User: Which surface of the target, an acylphosphatase from Planctomycetia, does this 84-residue minibinder cover?

Target: MANSLQCRVVHFEGTVQGVGFRYTTRGIAEDFSVAGFVRNLRDGRVEVVVQGEPNEVERFLRAVEDRLGHYITAKSEDFVSPAADLTSFEIRC

Starting binder: DLAEFARSAFTEVYWGKDFTAYVPPEPRKTGDGEEVLVYTIIVRTGDRQRRLTITFPASEFKDDKSRQKVKRRLVRAAKRLAKQ

Predicted complex (target, then binder):
């Protein structure tokens, strides 16, 4: 029986840095059973790594996009193998 | 048309790969009332799945000059995804 954990590496493009994106994303994560992190990339993108039950991950990302979507012009997602060392959702540098 | 336009850009980048491209039949309104078109492509390689979602104001599709700019942006975004 397959484990139900899903992990996504998501990159947001747009006016996504300098607008409180990371702090808003962490705040949203408190409402969901997800682990991972958010960080700014040097190329101007924001990276979100998020892991949890597939429905929880989808709801979390939808909430991020609902609140921050006006900053976002493109999103890419990579569905990757779950990581054992993700425990909570945090901001990384 | 809009679907053919987007599909040609994605096919050029993802030739020979398992991909699916979606173009909505009509513009979608944002929370502030702006009309947008949301393009989605899903690319699968072995066990890995990647998804690109990119949003354009519907007004960018009103003339040929604006449409060419959209195509260039789609190709650039698709190439970045292919590099990951």
């Amino acid at each position: 029986m397959a484990n139900s954990l899903q992990c996504r590496v998501v990159h947001f493009e747009g006016t996504v840095q300098g607008v409180g994106f990371r702090y808003t994303t962490r705040g949203i994560a408190e409402d969901f059973s997800v682990a991972g992190f958010v960080r700014n990339l040097r190329d101007g993108r924001v990276e979100v790594v998020v892991q949890g039950e597939p429905n929880e991950v989808e709801r979390f990302l939808r909430a991020v996009e609902d609140r921050l979507g006006h900053y976002i012009t493109a999103k890419s997602e990579d569905f990757v193998s779950p990581a054992a060392d993700l425990t909570s959702f945090e901001i990384r540098c | 048309d809009l679907a053919e336009f987007a599909r040609s850009a994605f096919t050029e980048v993802y030739w020979g790969k398992d991909f699916t491209a979606y173009v909505p039949p009509e513009p979608r309104k944002t929370g502030d009332g702006e009309e947008v078109l949301v393009y989605t492509i899903i690319v699968r390689t072995g066990d890995r799945q990647r998804r690109l979602t990119i949003t354009f104001p519907a007004s960018e599709f009103k003339d040929d000059k604006s449409r060419q700019k959209v195509k260039r942006r789609l190709v650039r975004a698709a190439k970045r995804l292919a590099k990951q």

Advisor: The site in question is a helix and a neighbouring stretch of β-sheet, both rich in charged residues, although the starting binder cannot be placed reliably on the target. Every structure and outcome here is computed, and none is confirmed by experiment. Each step is compared with the baseline, the best design so far.

User: Can I order R48→Q, in the binder's third strand, without worrying about losing binding?

Advisor: Binder R48 has no dependable contacts to start from. No, binding is predicted to drop. Glutamine removes a positive charge, but the variant's placement is also uncertain, so contacts cannot explain the loss.

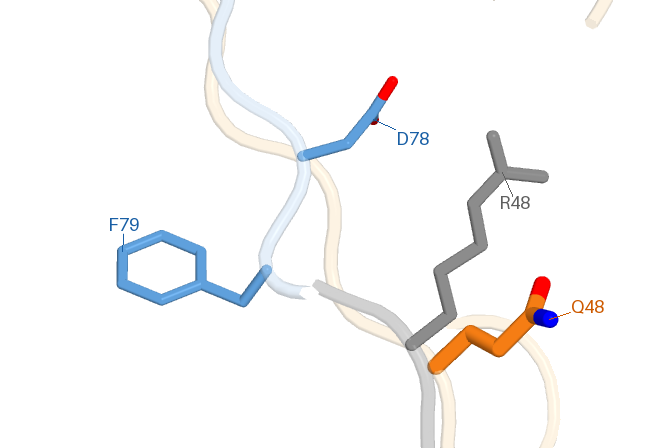
R48→Q is shown with target D78 and F79, with the old side chain gray, the new one orange and target residues blue. Dashes in these pictures mark polar contacts in a single prediction; a bond that most other predictions lack is treated as absent in the text.

User: Suppose I54→S goes into the same strand. What happens?

Advisor: Binder I54 has no established partner. Binding would be expected to weaken. The pose stays unresolved. Serine is less hydrophobic and less suited to strands than isoleucine, so the binder's own sheet may suffer.

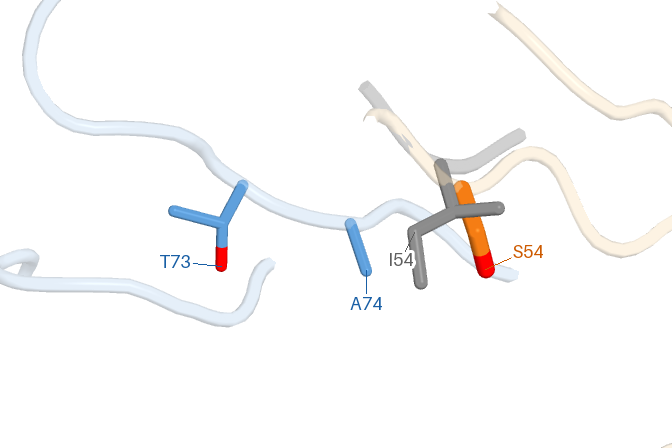
I54→S is shown with target T73 and A74.

User: Is R50→Y/T53→G, also in strand 3, predicted to be worse at binding than the baseline?

Advisor: Neither original residue has a trustworthy contact. No, the two designs are predicted to be comparable. No clear docking emerges, and the starting design remains the baseline.

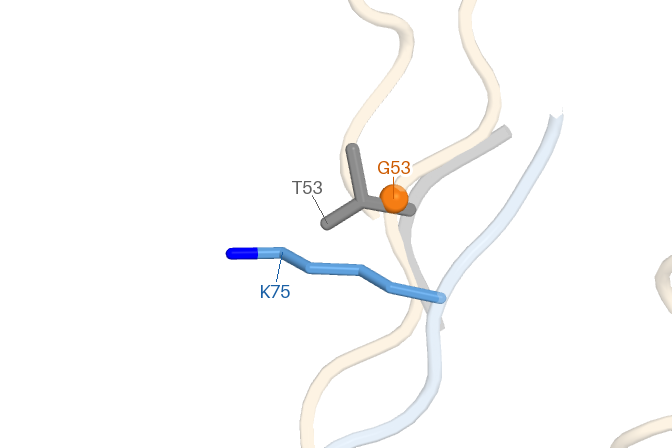
T53→G appears beside target K75.

User: Would R51→E/R80→H, in strand 3 and the binder's helix, be expected to raise or lower binding?

Advisor: What these arginines touch is undetermined. The pair is predicted to lower it. It makes the binder less positive, but without a credible pose I cannot tie the loss to a contact or to either mutation.

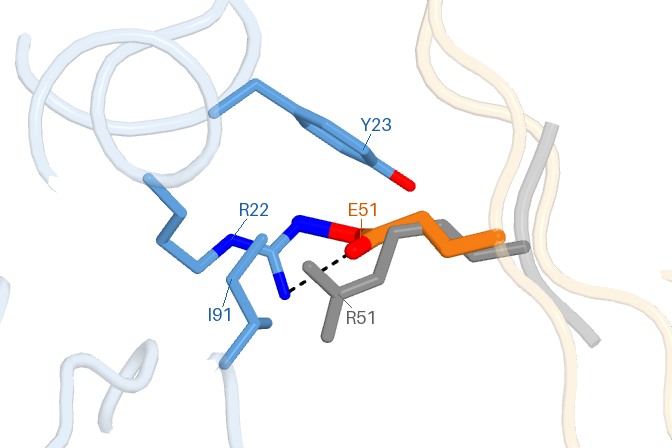
R51→E is drawn with target R22, Y23 and I91, with the old binder laid onto the new pose.

User: Explain briefly how Q49→W/R51→H/T53→E changes binding.

Advisor: These strand 3 residues have no settled partners, and changing them together erodes predicted binding. The complex remains too uncertain to show why.

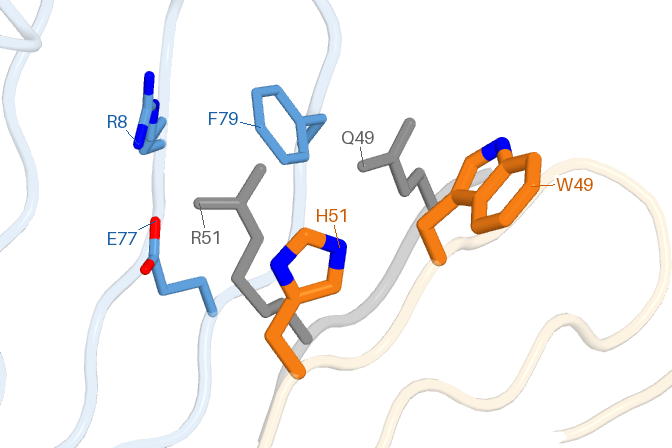
Q49→W and R51→H appear with target R8, E77 and F79.

User: Can I order G31→D/T55→S, in a loop and strand 3, without losing binding?

Advisor: Neither G31 nor T55 has an assignable contact. Yes, binding is expected to improve, and this becomes the baseline. The binder now takes a defined position. Its S55 hydrogen-bonds to the backbone of target T73, including a backbone-to-backbone bond that suggests strand pairing across the interface. Binder D31 makes no consistent contact, but neither mutation can be credited alone.

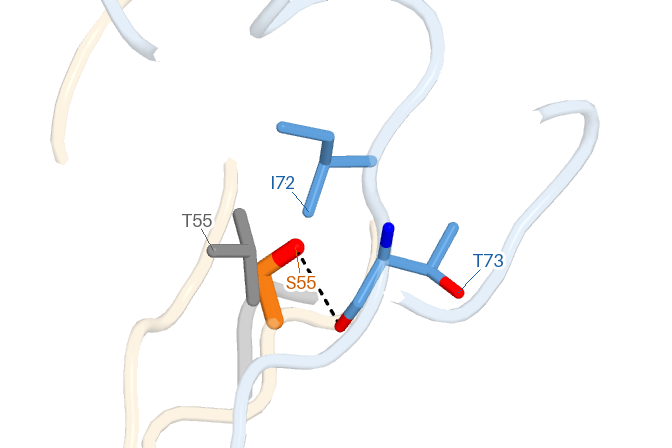
T55→S is shown with target I72 and T73.

User: Suppose L52→R/L81→W is introduced. What happens to binding?

Advisor: Binder L52, in strand 3, grazes target K75 and S76, while L81, in the helix, brushes S76. Predicted binding weakens sharply. The defined pose disappears. These leucines may support the binder's core, where a charge or a bulky ring could fit poorly.

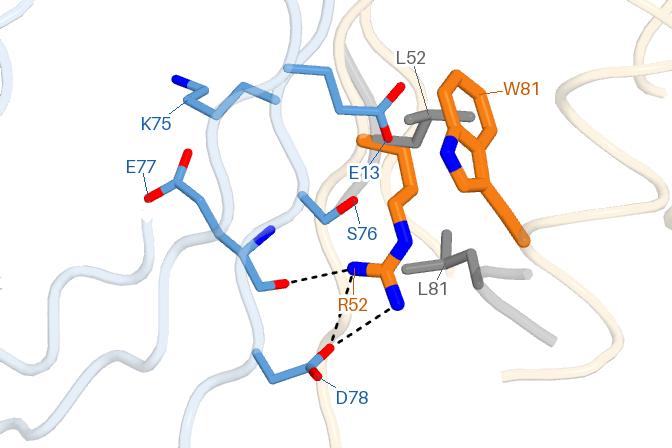
L52→R/L81→W is drawn with target E13 and K75 through D78.

User: Is T53→S alone expected to bind worse than the baseline?

Advisor: Binder T53 pairs its backbone with target K75 and rests against that residue. Yes, the variant is predicted to be worse. Its placement becomes unreliable. Serine lacks threonine's methyl group but can make the same backbone bond, so the contacts leave the cause open.

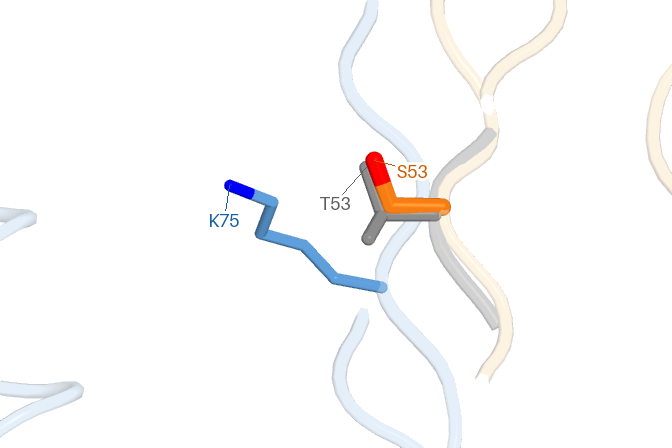
T53→S appears beside target K75.

User: Relative to the baseline, would I54→T be predicted to raise or lower binding?

Advisor: Binder I54 now lies against target A74. The mutation lowers computed binding a great deal, and no dependable pose remains. Threonine keeps the branched shape but is smaller and more polar. Since serine also fares poorly here, hydrophobic bulk seems to matter.

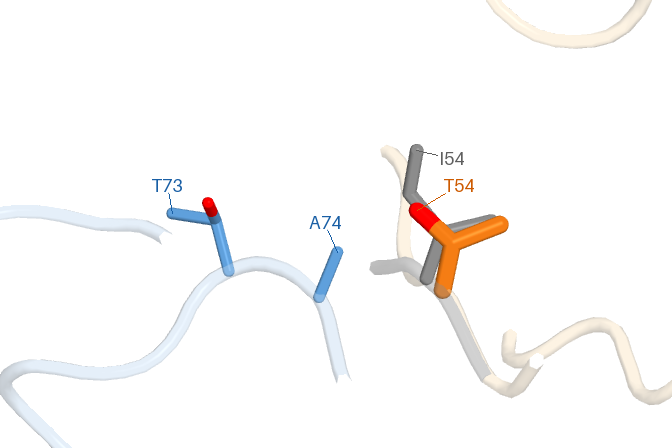
I54→T is shown with target T73 and A74.

User: How does T30→L, in strand 1, change binding?

Advisor: Binder T30 has no lasting contact with the target. The mutation boosts predicted binding and is carried forward. L30 settles against D66, G69 and H70 on the target helix, where glycine plausibly leaves room for a larger nonpolar side chain. Binder R28 gains a salt bridge to target E65 and presses against the like-charged R62. Meanwhile, binder Q49 loses its backbone bond and packing with target F79, and I54 leaves A74, hinting that I54 matters mainly within the binder.

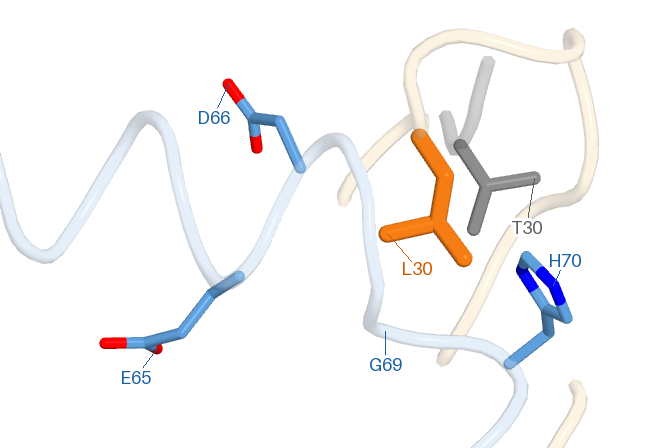
T30→L is drawn with target E65, D66, G69 and H70, with the old binder laid onto the new pose.

User: Can I order D32→H/R51→L/T53→S without sacrificing binding?

Advisor: Binder D32, in the loop, skims target H70. R51 has a backbone bond, packing and a salt bridge with target E77, but lies near the target's positive R8. T53 pairs with target K75. Yes, binding is predicted to improve, and all three mutations enter the baseline.

H32 hydrogen-bonds to H70 and leans on it. L51 keeps the backbone bond and lies against E77 and F79, giving up the salt bridge but perhaps relieving repulsion from R8. S53 preserves the K75 contacts. Given its result alone, serine may simply be tolerated in this company.

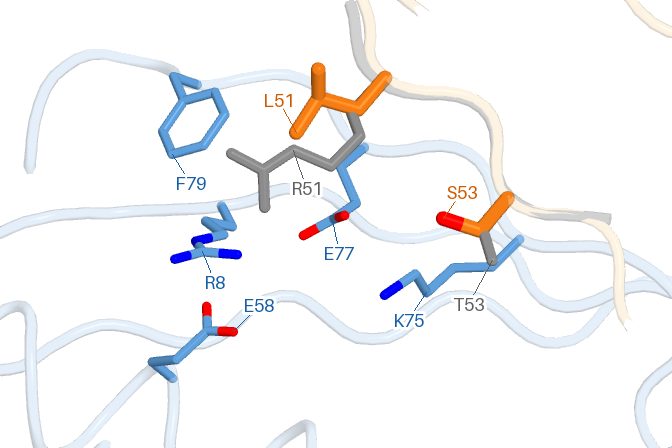
R51→L and T53→S appear with target R8, E58, K75, E77 and F79.

User: Suppose the binder's loop takes D31→N. What happens?

Advisor: D31 now nestles against target D66 and R67, with a backbone bond to D66, despite their like charges, and a salt bridge to R67. Binding would be expected to weaken greatly. N31 instead contacts target H70 and bonds to its backbone, while binder R28 leaves target R62. Asparagine is nearly the same size as aspartate, so the negative charge likely holds the loop in place.

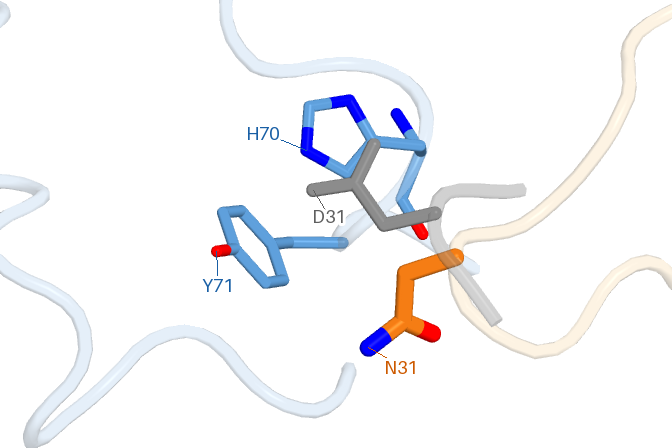
D31→N is drawn with target H70 and Y71, with the old binder laid onto the new pose.

User: Is L52→D/R80→H expected to be worse at binding than the baseline?

Advisor: Binder L52 only brushes target K75, while R80 forms a salt bridge with target E13. Yes, it is predicted to be far worse. The binder no longer docks convincingly. A charge at a probably inward-facing position, loss of the salt bridge, or both could be responsible.

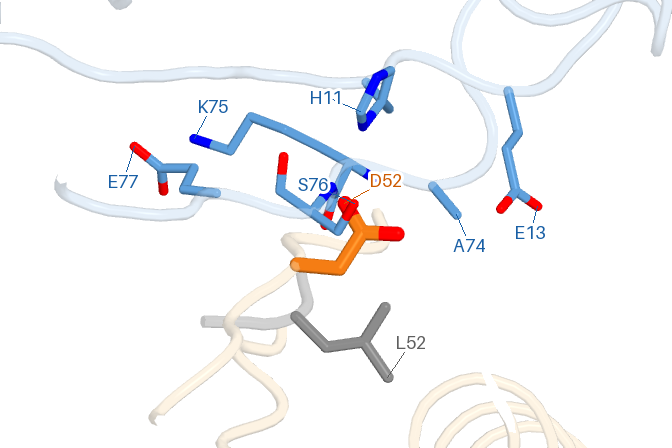
L52→D is shown with target H11, E13 and A74 through E77, with the variant laid onto the earlier design's pose.

User: Would D31→R/R50→W/R80→N be expected to raise or lower binding?

Advisor: All three binder residues form salt bridges: D31 with target R67, R50 with D78, which it also lies against, and R80 with E13. The combination is predicted to lower it steeply. The variant has no reliable placement, plausibly because it gives up these charge pairs together.

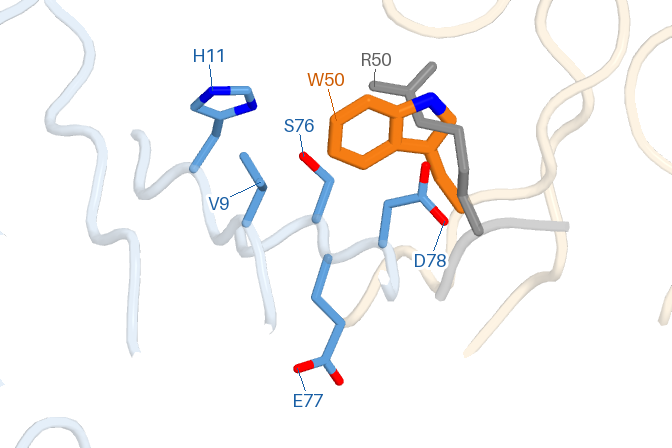
R50→W appears with target V9, H11, S76, E77 and D78.

User: Explain how D31→R by itself changes binding.

Advisor: Binder D31 holds the backbone of target D66 and the charge of R67. The swap severely erodes predicted binding. R31 still touches R67, but now sets positive against positive. Binder L30 loses target G69 and H70, and R28 stops packing against R62. Together with the asparagine result, this suggests that the acid anchors this part of the binder.

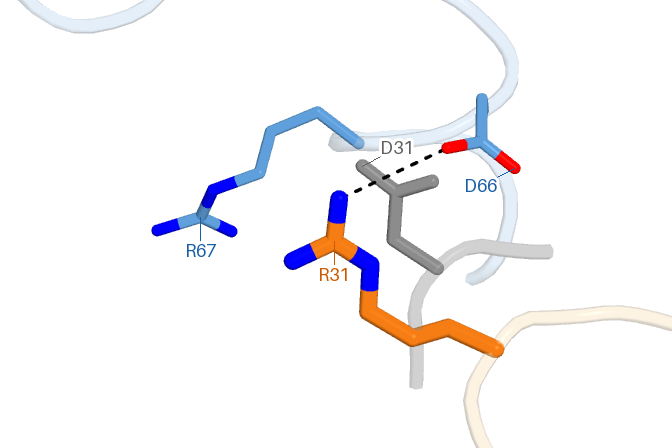
D31→R is shown with target D66 and R67.

User: Can I order S55→F, in strand 3, without worrying about binding?

Advisor: Binder S55 makes just a backbone bond with target T73. Yes, binding is expected to improve, and the mutation is kept. F55 retains that bond and fits against target E65, I72, T73 and K75. Its ring probably fills space between the target's helix and strand, covering isoleucine and the nonpolar parts of its neighbours. That apparently outweighs binder R28 coming close to the like-charged K75.

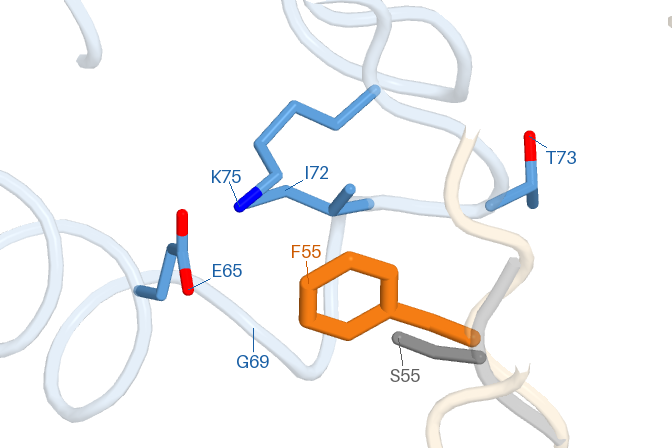
S55→F is drawn with target E65, G69, I72, T73 and K75.

User: Which design comes out best overall?

Advisor: The one carrying T30→L/G31→D/D32→H/R51→L/T53→S/T55→F. It is predicted to bind far better than the start, with a confidently modelled interface.

Its sequence: DLAEFARSAFTEVYWGKDFTAYVPPEPRKLDHGEEVLVYTIIVRTGDRQRLLSIFFPASEFKDDKSRQKVKRRLVRAAKRLAKQ

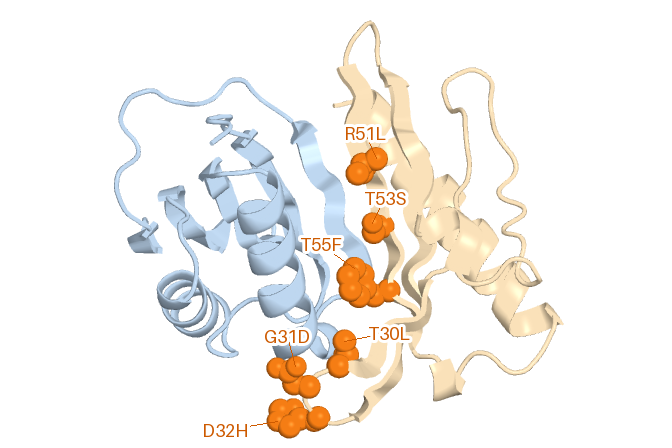
The whole final complex shows the target in pale blue and the binder in pale orange, with side chains that differ from the start as orange spheres.

User: What does this target want from a binder?

Advisor: The predictions favor a strand that extends the target's sheet, with binder positions 51, 53 and 55 pairing their backbones with target E77, K75 and T73. An aromatic ring suits position 55, while leucine at 51 and serine at 53 are supported only in combination with H32. Against the target helix, they favor leucine at 30 and aspartate at 31, facing R67. Salt bridges surround this core: binder E26 with target R62, R28 with E65, R48 with D78, and R80 with E13. Binder R73 also bonds to the backbone of target T73.

The predictions disfavor asparagine or arginine at 31 and small polar residues at 54. Charges at 52, tryptophan at 81 and replacement of R80 also look risky, though that evidence comes only from combined mutations.